A tyrosine on one of the target's strands lay in the middle of the binding site, with a phenylalanine and a glutamine nearby. The target was the large ribosomal subunit protein uL18 from Candidatus Berkelbacteria, possibly a single domain of it, and the binder was a nanobody. All structures and effects described here were predicted by computation, and none was measured.

Target sequence: MTALERRMRIKTKLRHTVVGDAKRPRLTVFRSLNQVYAQLIDDATGKTLVAANSLKSSGSLSLKAKAVGTEIAKLAKDAKISTAVFDRAGFAYSGAVKALCEAAREAGLKI

Starting nanobody: EVQLVESGGGVVQPGGSLRLSCVASRITISNNWMAWYRQTPGNQRDWLATILTDGSTDYADSVKGRFTVSRDNAKNTVYLQMNSLRPEDTALYYCRDLTGNYWGQGTLVTVSS

Predicted starting complex, target first:
Amino acid sequence: MTALERRMRIKTKLRHTVVGDAKRPRLTVFRSLNQVYAQLIDDATGKTLVAANSLKSSGSLSLKAKAVGTEIAKLAKDAKISTAVFDRAGFAYSGAVKALCEAAREAGLKI
Amino acid sequence: EVQLVESGGGVVQPGGSLRLSCVASRITISNNWMAWYRQTPGNQRDWLATILTDGSTDYADSVKGRFTVSRDNAKNTVYLQMNSLRPEDTALYYCRDLTGNYWGQGTLVTVSS
Repeated sequence: MTALERRMRIKTKLRHTVVGDAKRPRLTVFRSLNQVYAQLIDDATGKTLVAANSLKSSGSLSLKAKAVGTEIAKLAKDAKISTAVFDRAGFAYSGAVKALCEAAREAGLKI
Repeated sequence: EVQLVESGGGVVQPGGSLRLSCVASRITISNNWMAWYRQTPGNQRDWLATILTDGSTDYADSVKGRFTVSRDNAKNTVYLQMNSLRPEDTALYYCRDLTGNYWGQGTLVTVSS
């Protein structure tokens, strides 16, 4: 392994600063170019508790983000999850990520 | 500690094909959302493809129709089949666990004549 490959391996290894559990799971949001994804994760077990995405939705990314945020909050409520901790693993809190989180809060998820 | 190890990179001529592998340890990939990214020098990592737990996939416009993400749950491995490769596909390719937020170390793909 070259020095560059070693340096890149260390650099690419993510370090969590946010940890969720079953009572207050970690809300992670991912976006592609045209899609938005959200999961509530129990890091103690590594299990995804609930998840939502925009793969079957239409409209702008912002509208998709709001719909996914509302949906993840409803799924959380059905699963008796009222709070979450947002995973900010180096990502800016803006755009679709912000829209999703705000919609989830509006729908009753305490983030 | 979760580890994602990419392999299958190499040098290939334009129009050629490669299949990348990402072997995971300490997670069960069928329970996680998995993705492929690539990075050129001086640039941010670009998302390429995602495979969800139910098998649904999503692709960046730049690779749609040429790249296919898949998985083999028995081998705990995610694949990226890359066809019709172009010089602009030259990059370091990364596997990412979107659920656990872990990255692999990358495998280098060079497309040149």

Residues were numbered sequentially along each chain, without an antibody numbering scheme. At the start, the binder's W33 in CDR1 and L52 and D58 in CDR2 converged on target Y37. Framework W47 and CDR3 L98 rested against target F30, while T99 in CDR3 reached target R26, Q39 and I41. Each candidate was built on the running best and compared with it.

W33D in the binder was expected to lower affinity for the target sharply. The tryptophan had lain across target Y37, A38, Q39 and A51, and with aspartate the complex could not be modelled reliably. A small, charged side chain was probably a poor substitute for a broad ring on this stretch of strand.

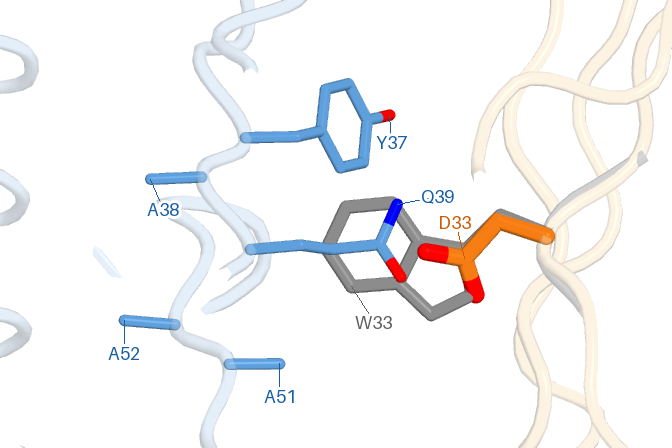
W33D laid onto the earlier pose beside target Y37, A38, Q39 and A51, with the old side chain gray, the new one orange and target residues blue. Here and below, any dashes link polar atoms that lie close in one sampled model; the discussion ignores those that don't recur across predictions.

In this model, D58L appeared to leave the binder much worse at binding the target. The aspartate had formed hydrogen bonds with target S32 and Y37 and touched L55. Leucine, though similar in size, cannot accept those bonds, which may explain why no dependable arrangement emerged.

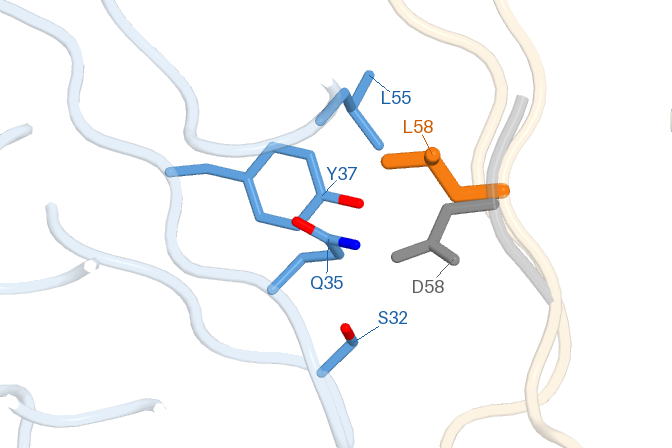
D58L laid onto the earlier pose, with target S32, Q35, Y37 and L55.

With N32R and T99N in the binder, the complex was predicted to form more readily. In CDR1, binder residue 32 only grazed target G46 before and after. N99 kept the backbone hydrogen bond to target R26, the bond to Q39 and the contact with I41, and added a bond to T48 as the binder shifted. The amide's longer reach offered a plausible explanation, although neither change was tested alone. Both were carried forward in the new running best.

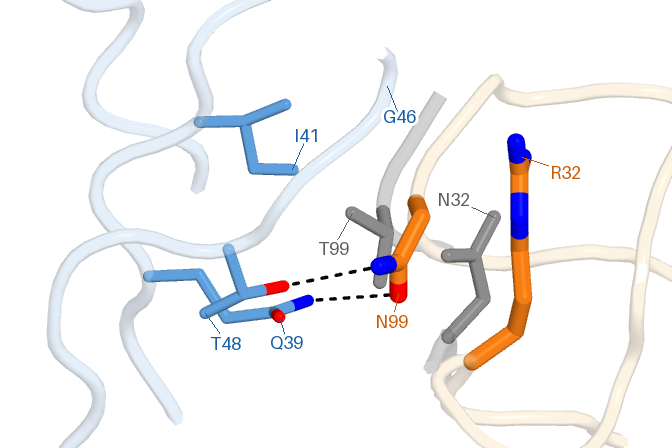
T99N and N32R, with target Q39, I41, G46 and T48.

N31D and Y102P together were expected to leave affinity largely intact. The CDR1 change removed a faint contact with target T48, and the CDR3 change removed packing against target L14. The binder moved, its R32 gaining a hydrogen bond to the backbone of target G46 while its N99 lost the one to T48. Gains and losses may have balanced, and the running best stood.

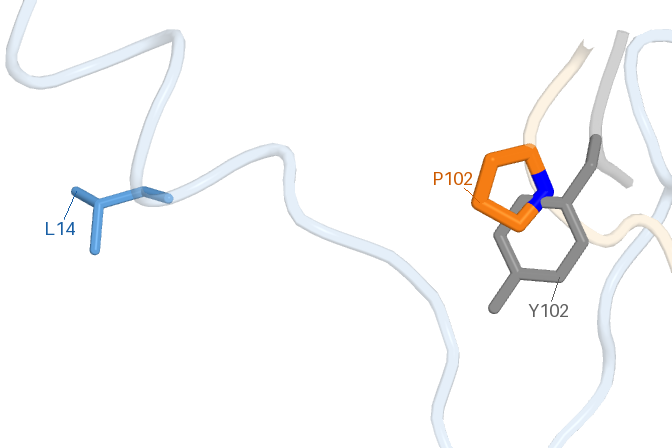
Y102P, with target L14.

Y102S appeared in the model to leave the binder no better or worse at binding, and was not retained. Like proline, serine gave up the tyrosine's contact with target L14, and the binder again shifted. That contact therefore seemed dispensable.

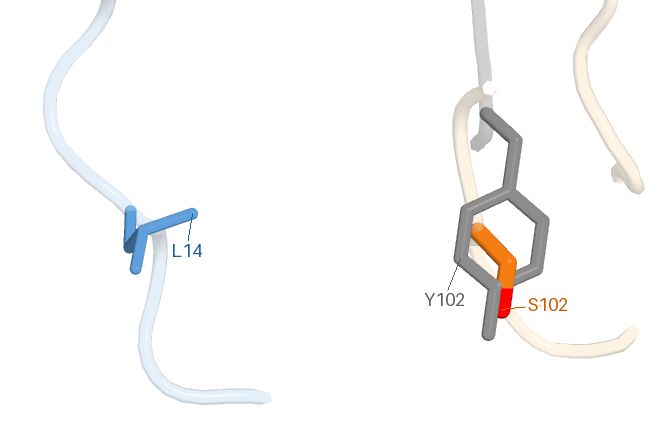
Y102S, with target L14.

When the binder underwent L98A, its complex was predicted to form far less readily. Alanine still touched target F30, and binder W33 now did too, but binder W47 lost contact with target F30 and L33. The larger leucine probably filled out a hydrophobic cluster around the phenylalanine that a methyl group could not sustain.

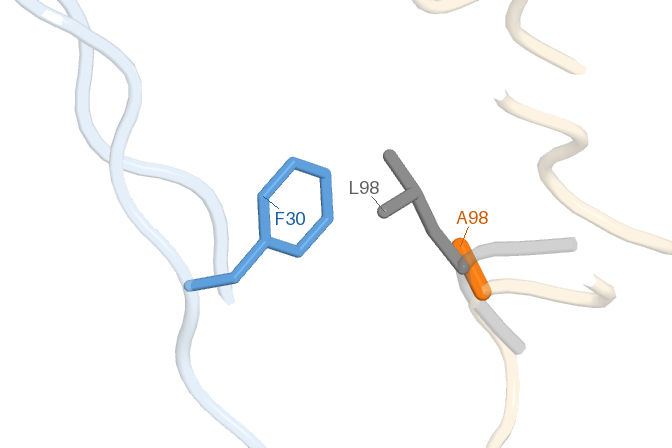
L98A, with target F30.

The pair L52F and N101P was expected to lower affinity. Binder F52 added target F30 to its contact with Y37, and P101 in CDR3 reached target L14, where asparagine had made no lasting contact. However, the binder shifted, parting its W47 from target L33 and its D58 from target L55. Either the bulkier ring or the rigid proline could have been responsible.

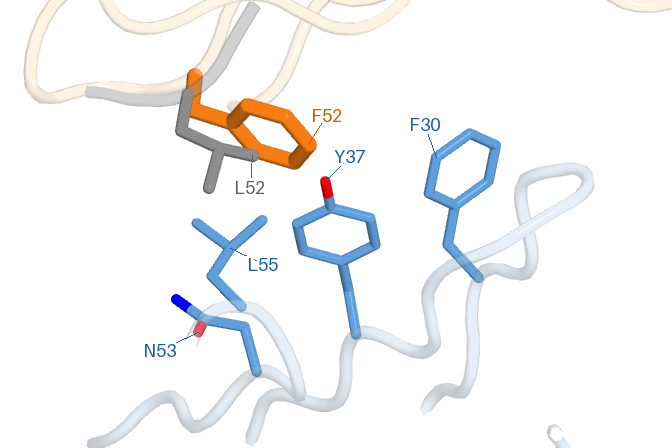
L52F, with target F30, Y37, N53 and L55.

In this model, L52I appeared to leave binding about the same. Isoleucine preserved the contact with target Y37 and added L55, while a shift brought binder D61 against target L33. The position seemed to accept either aliphatic side chain, and the running best kept leucine.

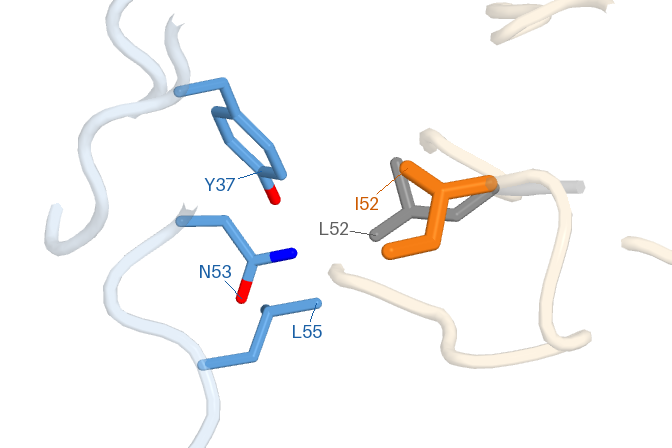
L52I, with target Y37, N53 and L55.

With D58S, the complex was predicted to form less readily. Serine kept neither the hydrogen bonds to target S32 and Y37 nor the contact with L55. The binder moved, its L92 meeting target M8 and its W47 leaving target L33. Taken with D58L, this suggested that the position needed both the reach and the hydrogen-bond acceptors of aspartate.

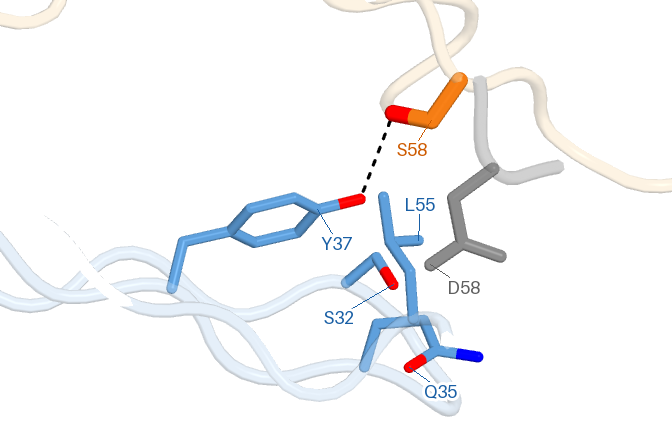
D58S, with target S32, Q35, Y37 and L55.

D58S combined with G100S was expected to lower affinity severely. No reliable complex was obtained, a poorer result than with D58S alone, which implicated G100S at least in this combination. The CDR3 glycine had only brushed target R26, so its value may have lain in its small size or backbone freedom.

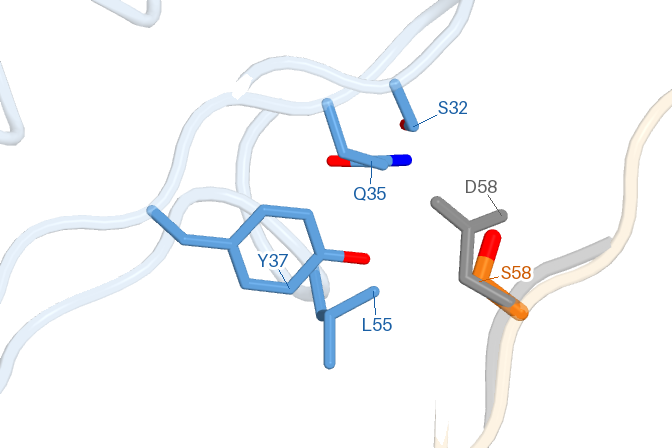
D58S laid onto the earlier pose, with target S32, Q35, Y37 and L55.

S30R and N99S appeared in the model to leave the binder worse at binding. Binder residue 30, in CDR1, made no stable contact in either form. S99 kept the hydrogen bonds to target R26 and Q39 but no longer reached T48 or I41, and several neighbouring contacts rearranged as the binder shifted. The shorter side chain at 99 was the likelier cause, though it was not isolated.

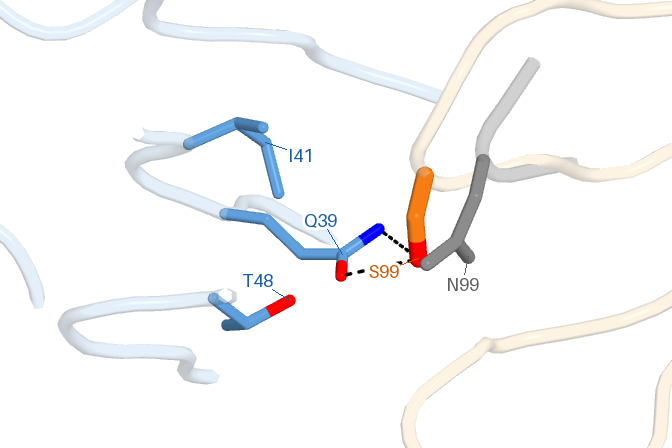
N99S, with target Q39, I41 and T48.

When the binder underwent W33H, its complex was predicted to form much less readily. No trustworthy arrangement replaced the tryptophan's packing on target Y37, A38, Q39 and A51. Aromatic character alone was apparently insufficient, histidine being smaller and more polar.

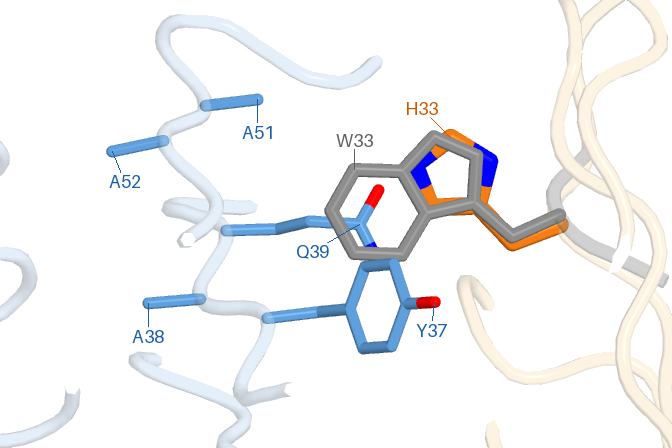
W33H, with target Y37, A38, Q39, A51 and A52.

W33P together with R96N was expected to reduce affinity greatly. The binder could not be placed on the target with any certainty. R96, in CDR3, had made only marginal contact with target F30. Losing the tryptophan could have accounted for the result, as in the earlier replacements, so little could be inferred about R96N.

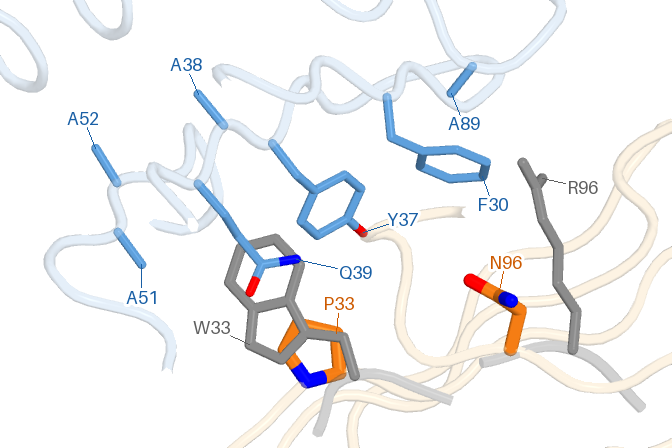
W33P and R96N, with target F30, Y37, A38, Q39 and A51.

In this model, L98F and N101S appeared to leave the binder about as good at binding as before, and neither was kept. Binder F98 retained target F30, added Y37 and formed a backbone hydrogen bond to Q39, while binder N99 lost its own bond to Q39 in the shifted complex. S101 merely skimmed target I41, D43 and G46. In contrast to alanine, a larger hydrophobic residue seemed acceptable at 98, at least in this pairing.

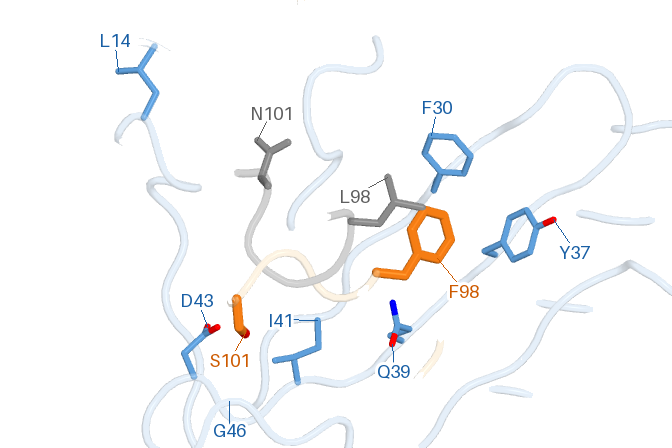
L98F and N101S, with target F30, Y37, Q39, I41, D43 and G46.

With N101H, the complex was predicted to form far more readily. Whereas asparagine had made no lasting contact, histidine formed a hydrogen bond with target D87 and packed against A89, with some movement of the binder. Its ring can donate a hydrogen bond to a carboxylate while laying a flat face on a methyl group, which probably suited this pair of residues. The candidate became the running best, carrying N32R, T99N and N101H.

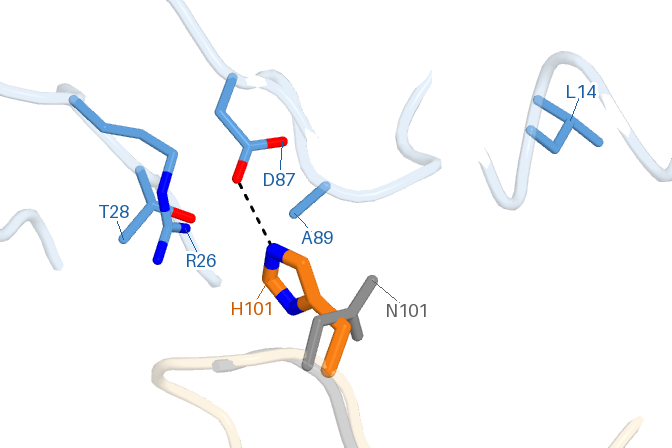
N101H, with target R26, T28, D87 and A89.

N99S and H101N together were expected to lower affinity steeply. Binder S99 again fell short of target T48 and I41, and restoring asparagine at 101 removed the contacts with target D87 and A89. A new contact between binder T50 and target Y37 did not appear to compensate. Undoing the histidine could by itself have explained a large loss, leaving the serine's share uncertain.

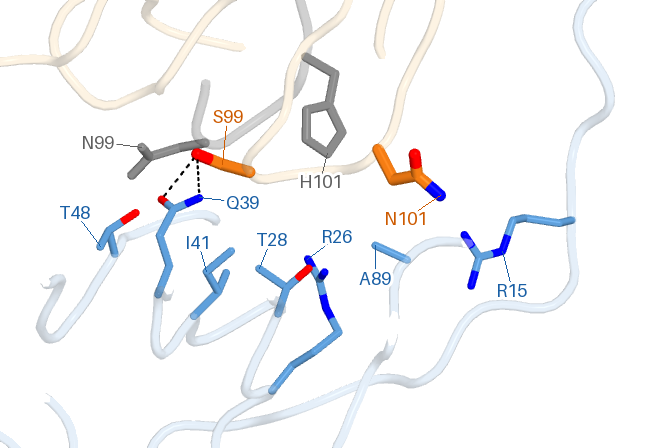
N99S and H101N, with target R26, Q39, I41, T48 and A89.

S56Y and G100A appeared in the model to leave the binder far worse at binding, with no credible complex. S56 in CDR2 had only grazed target L55, and G100 target R26, so lost contacts did not explain the result. Both candidates that replaced this glycine fared badly, hinting that a side chain there was unwelcome, but each also carried another change.

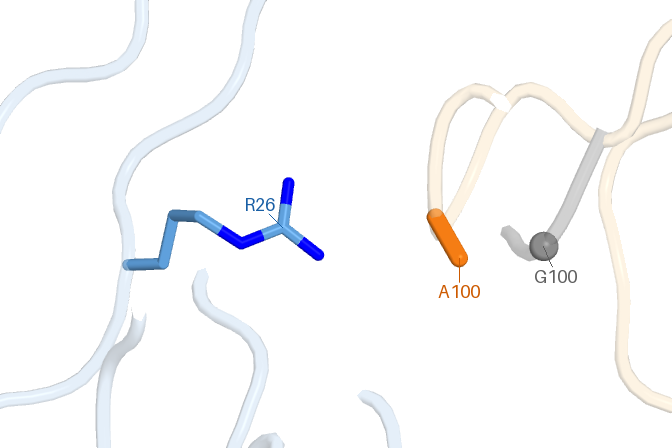
G100A, with target R26.

When the binder underwent W33H and H101S, its complex was predicted to form much less readily. The changes removed both the tryptophan that covered target Y37 and its neighbours and the histidine that engaged target D87 and A89. The binder found no well-defined position. Since W33H alone had done the same, the cost of H101S could not be separated.

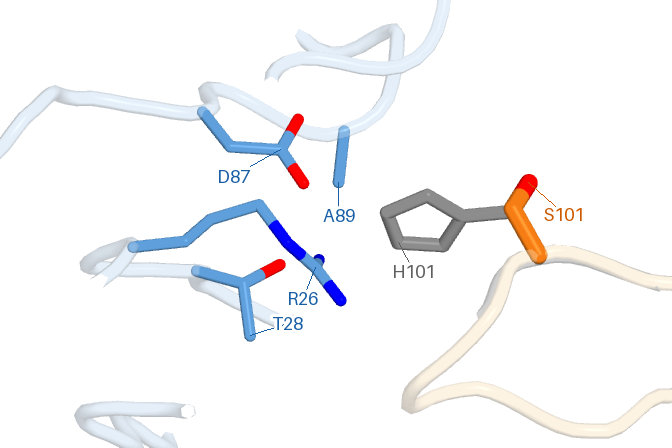
H101S laid onto the earlier pose, with target R26, T28, D87 and A89.

D58L with N99S was expected to lower affinity substantially, and the modelled complex was unreliable. Leucine could not supply the hydrogen bonds to target S32 and Y37, and serine at 99 had previously failed to reach target T48 and I41. The result resembled that of D58L alone, suggesting that binder H101 could not make up for these losses.

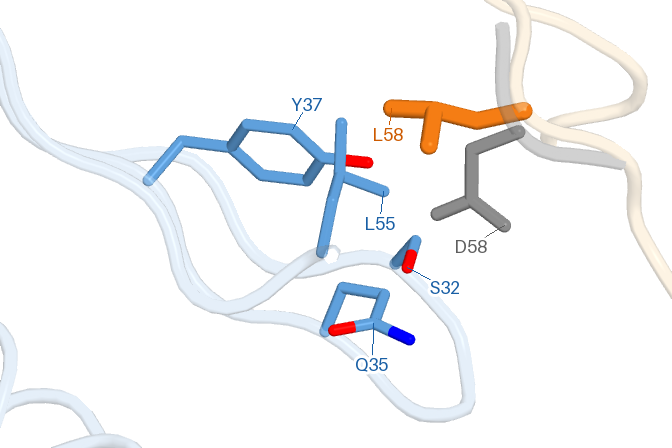
D58L laid onto the earlier pose, with target S32, Q35, Y37 and L55.

The best design overall carried N32R, T99N and N101H. It was predicted to bind far better than the starting nanobody, and its interface was modelled with confidence.

Final nanobody: EVQLVESGGGVVQPGGSLRLSCVASRITISNRWMAWYRQTPGNQRDWLATILTDGSTDYADSVKGRFTVSRDNAKNTVYLQMNSLRPEDTALYYCRDLNGHYWGQGTLVTVSS

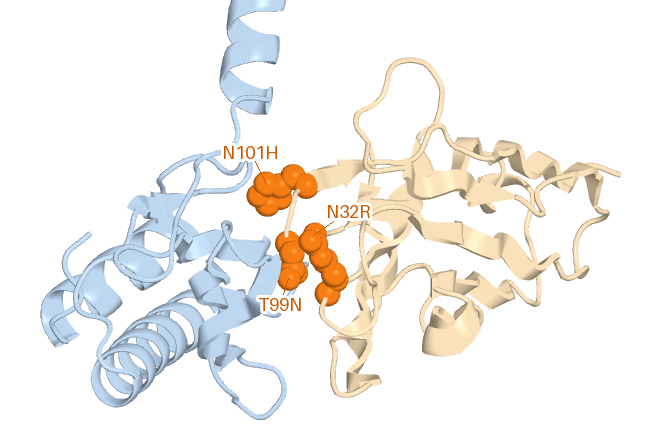
The whole final complex, with the target pale blue, the binder pale orange and the side chains that differ from the start shown as orange spheres.

The predictions favored a binder with a hydrophobic centre and polar side chains at its edges. At the centre, binder W33 supplied a broad aromatic surface for target Y37, A38, Q39 and A51. Binder W47, T50 and L98 gathered around target F30, where position 98 appeared to need a sizeable hydrophobic residue. Either leucine or isoleucine at binder position 52 suited target Y37.

At the edges, the predictions favored aspartate at binder position 58 for target S32 and Y37, and histidine at 101 for target D87 and A89. Asparagine at 99, which reached target Q39, T48 and I41, was also preferred, although that evidence came only from paired changes. Binder Y102 was replaceable at little predicted cost. The predictions argued against smaller or more polar residues at binder position 33, leucine or serine at 58, alanine at 98 and, more tentatively, serine at 99 or a side chain at 100.